Q: This site mixes exposed aromatic rings, positive charges and a glycine-rich loop. How can a small helical binder cover the rings while satisfying the polar groups around them? The target is a winged helix-turn-helix domain-containing protein from Natroniella, possibly just one domain of it, and the binder has 64 residues.

Target: MKLNYKIWLENEQGERVMGKGLLALLSFIDQTGSINKAAKELEMSYRAAWGKLNKAEEELGYDLIERRSGGRGGGGSRLTEKGNNLLDKFNKFSKKVDQELNIMFLDFFDR

Starting binder: SVEELIEDMMEEMEIALENGDEEDFNDIIQELFDILFEEEDEELLEEIMSKYPDAGEEFKKRRQ

The two are predicted to dock like this:
Amino acid sequence: MKLNYKIWLENEQGERVMGKGLLALLSFIDQTGSINKAAKELEMSYRAAWGKLNKAEEELGYDLIERRSGGRGGGGSRLTEKGNNLLDKFNKFSKKVDQELNIMFLDFFDR
Amino acid sequence: SVEELIEDMMEEMEIALENGDEEDFNDIIQELFDILFEEEDEELLEEIMSKYPDAGEEFKKRRQ
């Protein structure tokens, strides 16, 4: 038997602003520099990925993604400073929650 | 909006082309054609198909 759970963050109005899906999308954009490549990795369309990003930015009130114009090293999409900060914080938080929940699970179900 | 989505797709596909990323460019432009067709924006669809004729021919074949 193993533990499975979901975590997401909401604003004060109850709208979702961060969860596992958005986390993965931001992470792949950071790795690839491309919304389309990130969408492909997550088996979603560009439109679906764009919509998820746009919704999150609207609810947060700041941009998570920015474009860099071509030049040395080429152009692409990348995380804003606030986008990187949100990604990093949610990653660290999720790891800590996972550790604590698994300890509790073993304490209750595995003697 | 769909108009903002189309603008962002056009920007990203042009960046992909500038980077020489043909796979990314082809993925984006084919989805853009589908969206423009669904939105019945025939003027913009024809403009983009004229600018990228090989991609336009692929789109026409997919619709047969």
């Amino acid at each position: 038997m193993k533990l499975n759970y979901k975590i997401w963050l909401e604003n004060e109005q109850g709208e979702r602003v961060m969860g596992k899906g958005l986390l993965a999308l931001l992470s792949f954009i950071d790795q690839t520099g491309s919304i389309n490549k990130a969408a492909k990795e997550l088996e979603m369309s560009y439109r679906a990925a764009w919509g998820k990003l746009n919704k999150a930015e609207e609810e947060l009130g700041y941009d998570l993604i920015e474009r860099r114009s071509g030049g040395r090293g080429g152009g692409g999409s990348r995380l804003t400073e606030k986008g990187n900060n949100l990604l990093d914080k949610f990653n660290k938080f999720s790891k800590k929650v996972d550790q604590e929940l698994n300890i509790m699970f073993l304490d209750f179900f595995d003697r | 909006s769909v108009e903002e989505l189309i603008e962002d797709m056009m920007e990203e596909m042009e960046i992909a082309l500038e980077n020489g990323d043909e796979e990314d460019f082809n993925d984006i432009i084919q989805e853009l054609f589908d969206i423009l067709f669904e939105e019945e924006d025939e003027e913009l669809l024809e403009e983009i198909m004229s600018k990228y004729p090989d991609a336009g021919e692929e789109f026409k074949k997919r619709r047969q």

A: The structures here are models, so every effect on binding is a prediction too. Initially, the binder's first helix lies across the target's Tyr46, Trp50 and Arg67, while its second presents acidic side chains to the target's Asn36, Lys37 and Lys40. Each round is compared with the reference, the best design so far.

Q: What does E11H do in the first round?

A: Predicted affinity is essentially unchanged, and the reference stays. The binder's Glu11 rests against the target's Arg67, whereas histidine leans on Arg68. The binder's Asp8 and Glu12 lose polar links to Arg67, apparently at little net cost.

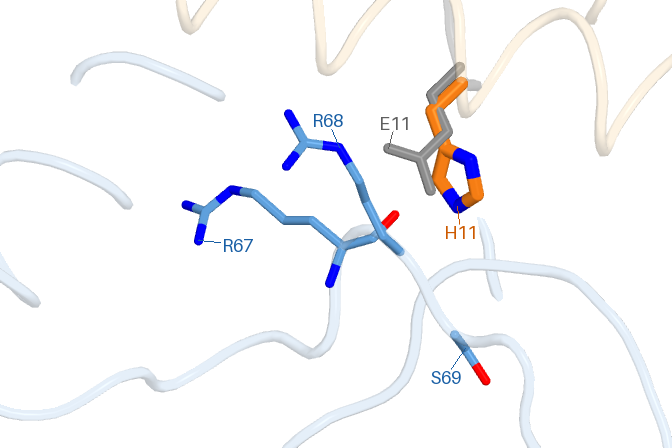
E11H beside the target's Arg67 and Arg68, with the old side chain gray, the new one orange and target residues blue. These views use one predicted model apiece and draw its polar contacts as dashes; the text follows the consensus of the predictions, so the two can differ.

Q: What about E12K with D24S?

A: Predicted affinity falls sharply, and no reliable binding arrangement emerges. In the reference, the binder's Glu12 hydrogen-bonds to the target's Ser34, Tyr46 and the backbone of Ile35 and Asn36, and pairs with Arg67. The binder's Asp24 also bonds to Ser34 and Asn36. Lysine reverses a charge and serine shortens the reach, so either could disrupt this network.

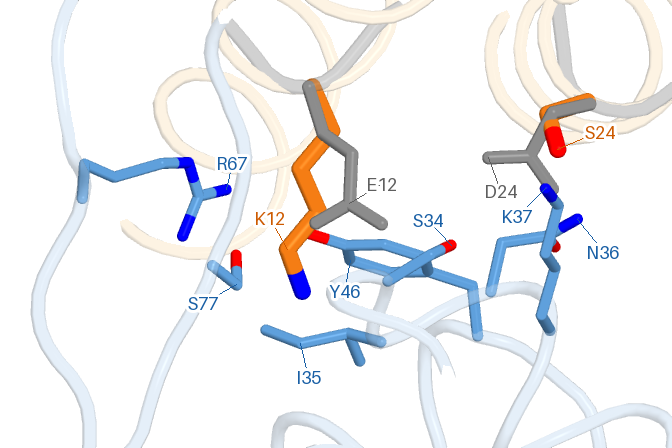
E12K and D24S laid onto the reference pose, near the target's Ser34, Asn36 and Tyr46.

Q: And E11Q with D24Y?

A: The modelled interaction gets much weaker. Gln11 has no lasting target contact. Tyr24 lies against the target's Lys37 and Lys40 and bonds to Asn36 through its backbone, but the bond to Ser34 is gone. The binder's Glu12 also loses the target's Ile35, suggesting that the ring may unsettle the polar patch.

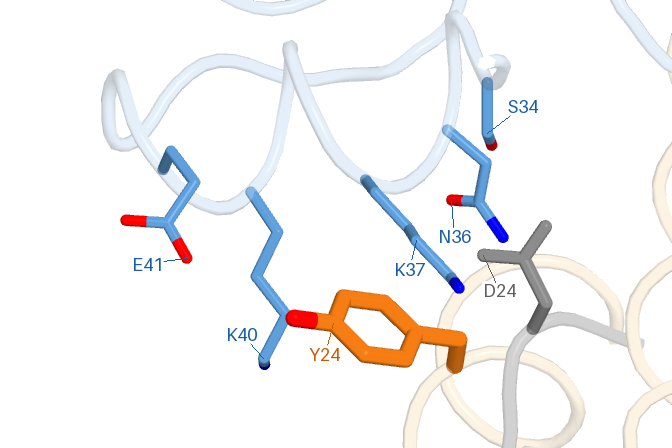
D24Y among the target's Ser34, Asn36, Lys37 and Lys40.

Q: How does I15F fare?

A: It is expected to reduce affinity. The binder's Ile15 touches the target's Gly75, and phenylalanine spreads over Gly74 through Gly76. However, the binder's Asn19 loses its bond to that loop, and Asp8 and Glu12 lose polar links to the target's Arg67. The extra coverage seems not to repay those losses.

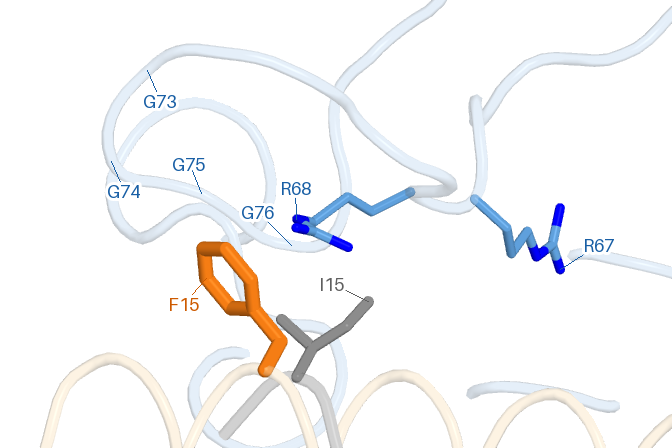
I15F by the target's Gly74, Gly75 and Gly76.

Q: What follows from D8F, E23K, I28V and E42F together?

A: Predicted affinity falls. Phe8 trades aspartate's hydrogen bonds for contact with the target's Ile35, Trp50 and Arg67. Lys23 gives up the salt bridge to the target's Lys40, and the binder's Asp27 loses its own. Val28 still meets the target's Asn36, while position 42 stays clear of the interface. The lost charge pairs could outweigh any benefit from the ring.

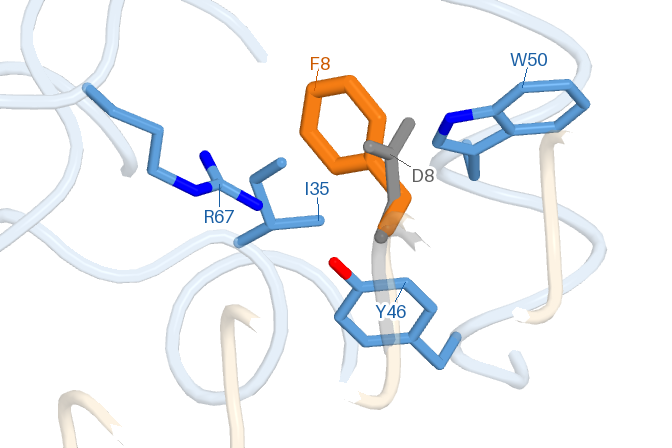
D8F near the target's Ile35, Trp50 and Arg67.

Q: And S1D, D8L, M9F and E23Q?

A: They are predicted to destabilize the complex greatly, leaving the binder's placement uncertain. The edits remove side chains that hydrogen-bond to the target's Trp50 and pair with Lys40, and replace flexible Met9, against the target's Tyr46, with a rigid ring. Ser1 only grazes Trp50. No single culprit can be identified.

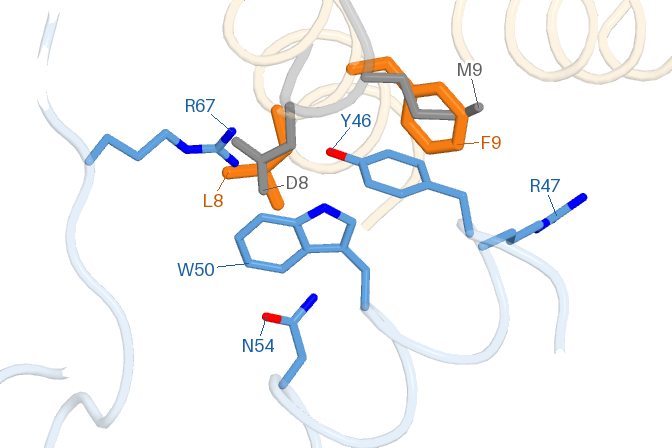
D8L and M9F by the target's Tyr46 and Trp50.

Q: What happens with L5F and E39I?

A: The modelled interaction weakens drastically, with no dependable docking. The binder's Leu5 nestles among the target's Tyr46, Arg47 and Trp50, whereas Glu39 merely brushes Arg47. Crowding by phenylalanine is the likelier explanation, though it is not tested alone.

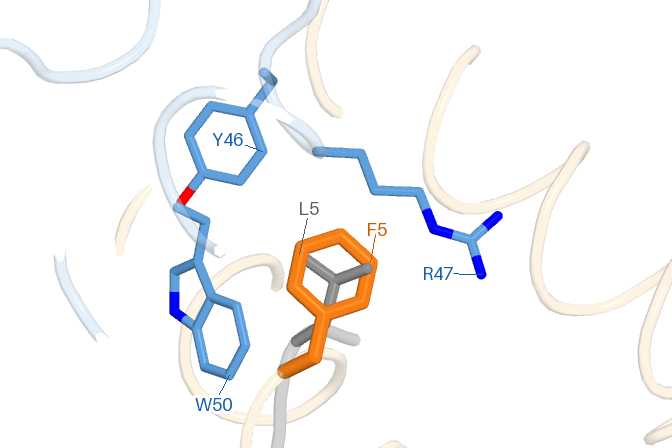
L5F among the target's Tyr46, Arg47 and Trp50.

Q: What about L5G, D8E, E12K and I28N?

A: Predicted affinity drops steeply, and the model cannot settle on an arrangement. Glycine removes Leu5's hydrophobic contacts and favors helices poorly, while Lys12 replaces a hydrogen-bond acceptor with a donor. The other edits lengthen the acid beside the target's Trp50 and put a polar group against its Asn36. Several harms may add up.

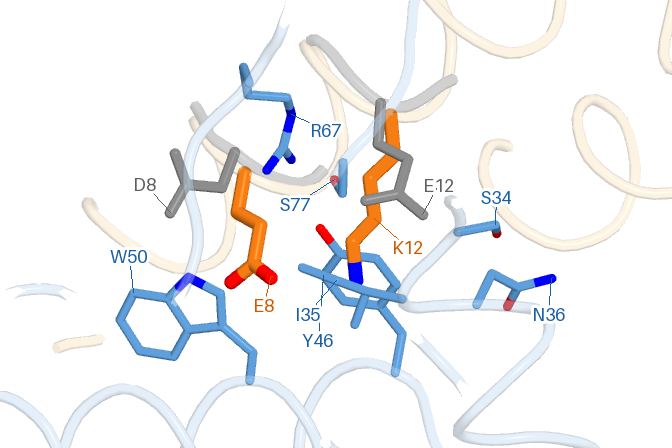
E12K and D8E laid onto the reference pose, near the target's Asn36, Tyr46 and Trp50.

Q: And S1D by itself?

A: Expected affinity holds about level, so the edit is not kept. Serine and aspartate both just skim the target's Trp50. This edit is therefore unlikely to explain the loss in round six.

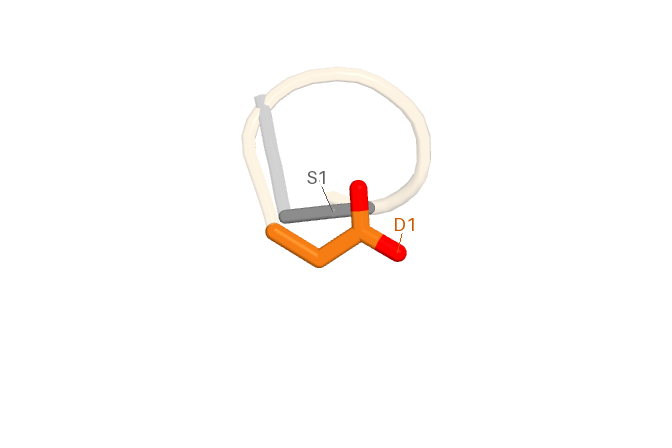
S1D, with no target residue close enough to draw.

Q: How do L5Y and E31Q fare?

A: They are expected to reduce affinity severely, and no convincing complex forms. Tyrosine may overfill Leu5's niche. The binder's Glu31 hydrogen-bonds to the backbone of the target's Tyr46 and Arg47, and neutral glutamine would probably hold those groups less firmly.

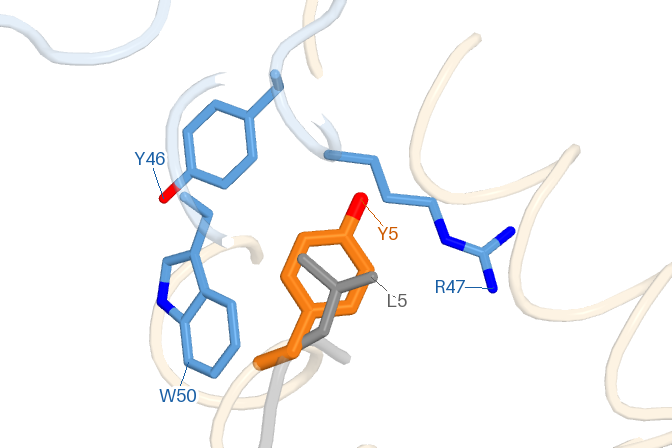
L5Y against the target's Tyr46, Arg47 and Trp50.

Q: What does D8A do?

A: Predicted affinity rises, and this becomes the reference. Alanine loses the hydrogen bond to the target's Trp50 but still touches the ring and keeps the backbone bond to Arg67. Plausibly, stripping water from aspartate costs more than its bond returns. Alanine also suits a helix better.

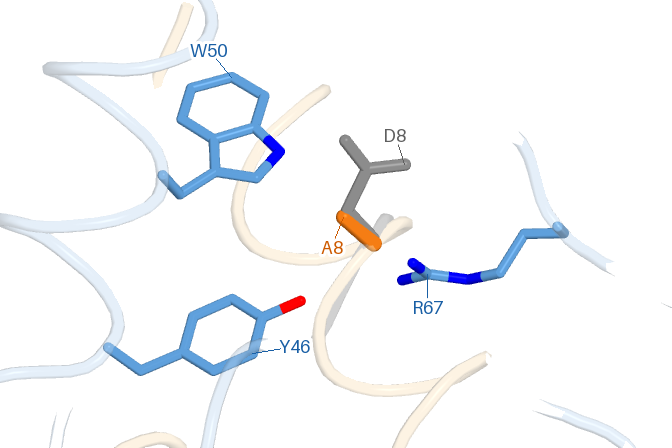
D8A near the target's Tyr46, Trp50 and Arg67.

Q: From there, what about A8W with D24N?

A: The modelled interaction gets stronger, and both edits carry forward. Trp8 still meets the target's Trp50, now also lies against Ile35, Ile65, Glu66 and Arg67, and makes a backbone hydrogen bond to Tyr46. Asn24 preserves aspartate's bonds to the target's Ser34 and Asn36, though the binder's Glu12 loses its salt bridge to Arg67. The broad indole looks like the main gain, but the edits are not separated.

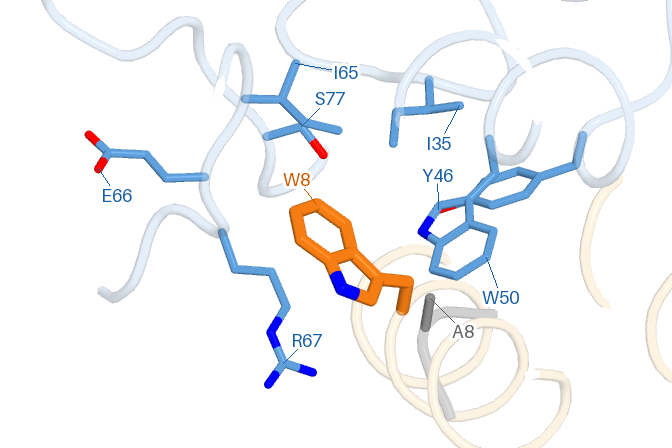
A8W among the target's Ile35, Trp50, Ile65, Glu66 and Arg67.

Q: And E42F alone?

A: Predicted affinity hardly moves, and the reference stands. This position is on the binder's third helix, where neither side chain makes lasting contact with the target.

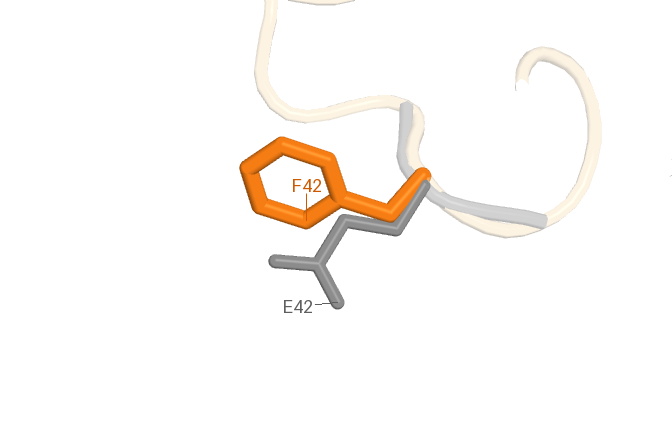
E42F, with no target residue near enough to show.

Q: What comes of E7K, M9D, E12D and I35L?

A: The set is predicted to destabilize the complex severely, leaving no trustworthy placement. Asp12 may be too short to reach the target's Ser34 and the backbone beyond it, and Asp9 puts a charge where methionine covers the target's Tyr46. Lys7 brings positive charge near the target's Arg67, while the binder's Leu35 reshapes a contact with Arg47. Their shares are unknown.

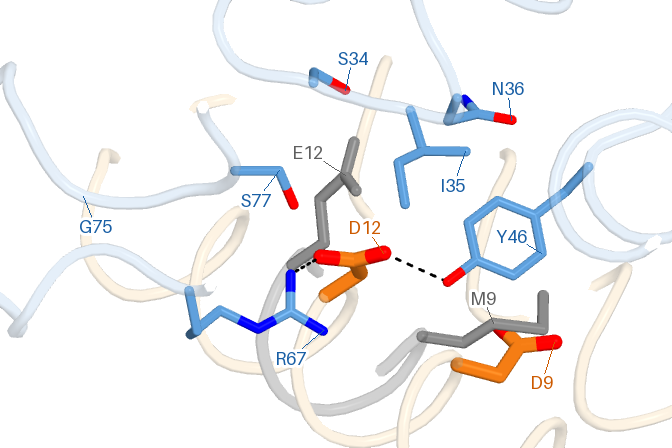
E12D and M9D near the target's Ser34, Asn36 and Tyr46.

Q: What about E4K, E11H, D27E and I28V?

A: Together they are expected to enhance affinity, giving a new reference. His11 gives up a salt bridge to the target's Arg67 but stays against it, touches Gly76 and bonds to the backbone of Arg68. The longer Glu27 adds a bond to the target's Asn36 while still pairing with Lys40. Lys4 and Val28 keep their predecessors' contacts with Trp50 and Asn36, respectively. Some hydrogen bonds elsewhere disappear, and since E11H alone was neutral earlier, the credit belongs to the combination.

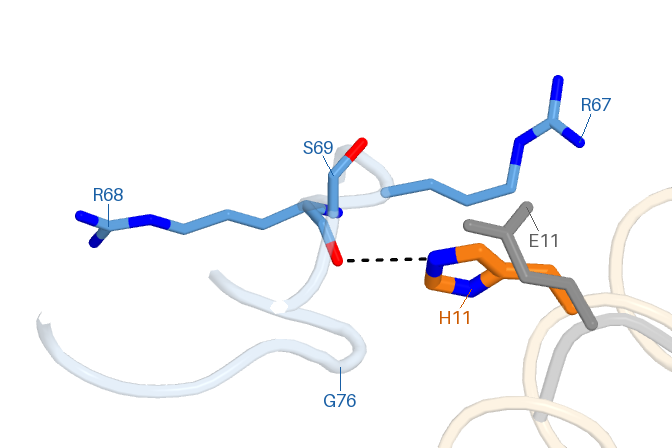
E11H beside the target's Arg67, Arg68 and Gly76.

Q: And L5I, E12Y, E18Q and E23Q?

A: Predicted affinity plunges, with no well-defined bound position. Tyr12 probably cannot reproduce glutamate's bonds to the target's Ser34, Ile35 and Asn36. Ile5 moves a branch within the niche by the target's Trp50, and Gln23 cannot form the salt bridge to Lys40. The binder's Glu18, only skirting the target's Gly70, likely matters less.

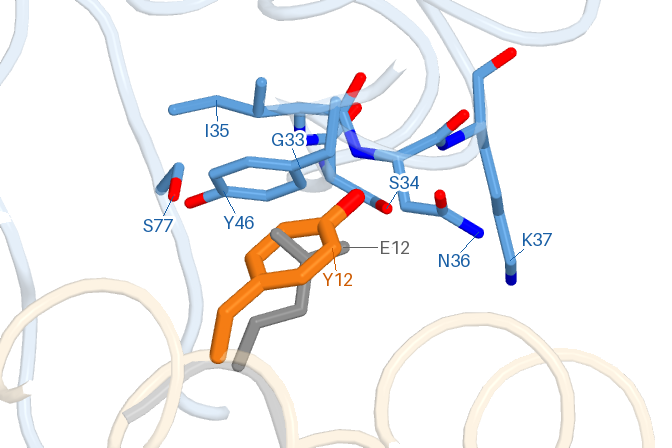
E12Y laid onto the reference pose, by the target's Ser34, Ile35, Asn36 and Tyr46.

Q: What do S1M, W8Y, D21L and V28F do?

A: The modelled interaction becomes far weaker. Tyr8 touches the same target residues as tryptophan but lacks the backbone bond to Tyr46. Leu21 forfeits the salt bridge to the target's Lys37, and Met1 remains peripheral. Phe28 extends from the target's Asn36 to Tyr46, while the binder's Glu12 loses contact with that tyrosine and its bond to the target's Ile35. Crowding is possible, though the contacts do not fully explain so large a loss.

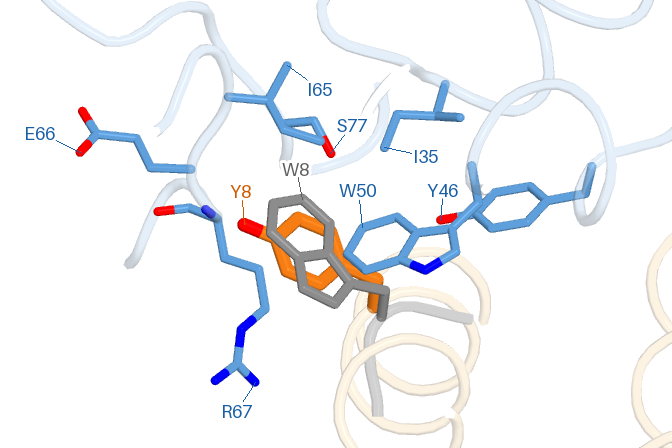
W8Y among the target's Ile35, Tyr46, Trp50 and Arg67.

Q: Which design is best overall?

A: The one from round fifteen, carrying E4K, D8W, E11H, D24N, D27E and I28V. Its predicted affinity is far above the start's, and its interface is modelled with confidence.

Final binder: SVEKLIEWMMHEMEIALENGDEENFNEVIQELFDILFEEEDEELLEEIMSKYPDAGEEFKKRRQ

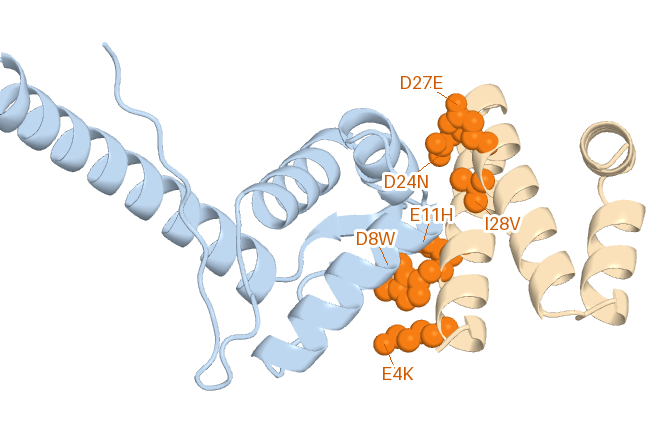
The final complex, with the target pale blue, the binder pale orange and side chains that differ from the start as orange spheres.

Q: What does this target want from a binder?

A: The predictions favor a hydrophobic center on the first helix: Leu5 and Met9 against the target's Tyr46, and Trp8 spanning its Trp50, Ile35 and Ile65. Around that, they favor the binder's Glu12 and Glu31 bonding to target backbone, a compact polar residue at position 24, and acids at 21, 23 and 27 facing the target's Lys37 and Lys40. The binder's Glu7 pairs with the target's Arg67, and Glu38 and Glu39 with Arg47.

They argue against aspartate at binder position 8 and phenylalanine at 15. Every variant replacing Leu5 or Glu12, removing the acid at 21 or 23, or placing a ring at 24 or 28 also has lower predicted affinity, though always alongside other edits, so those are best treated as changes to avoid without proof of individual blame.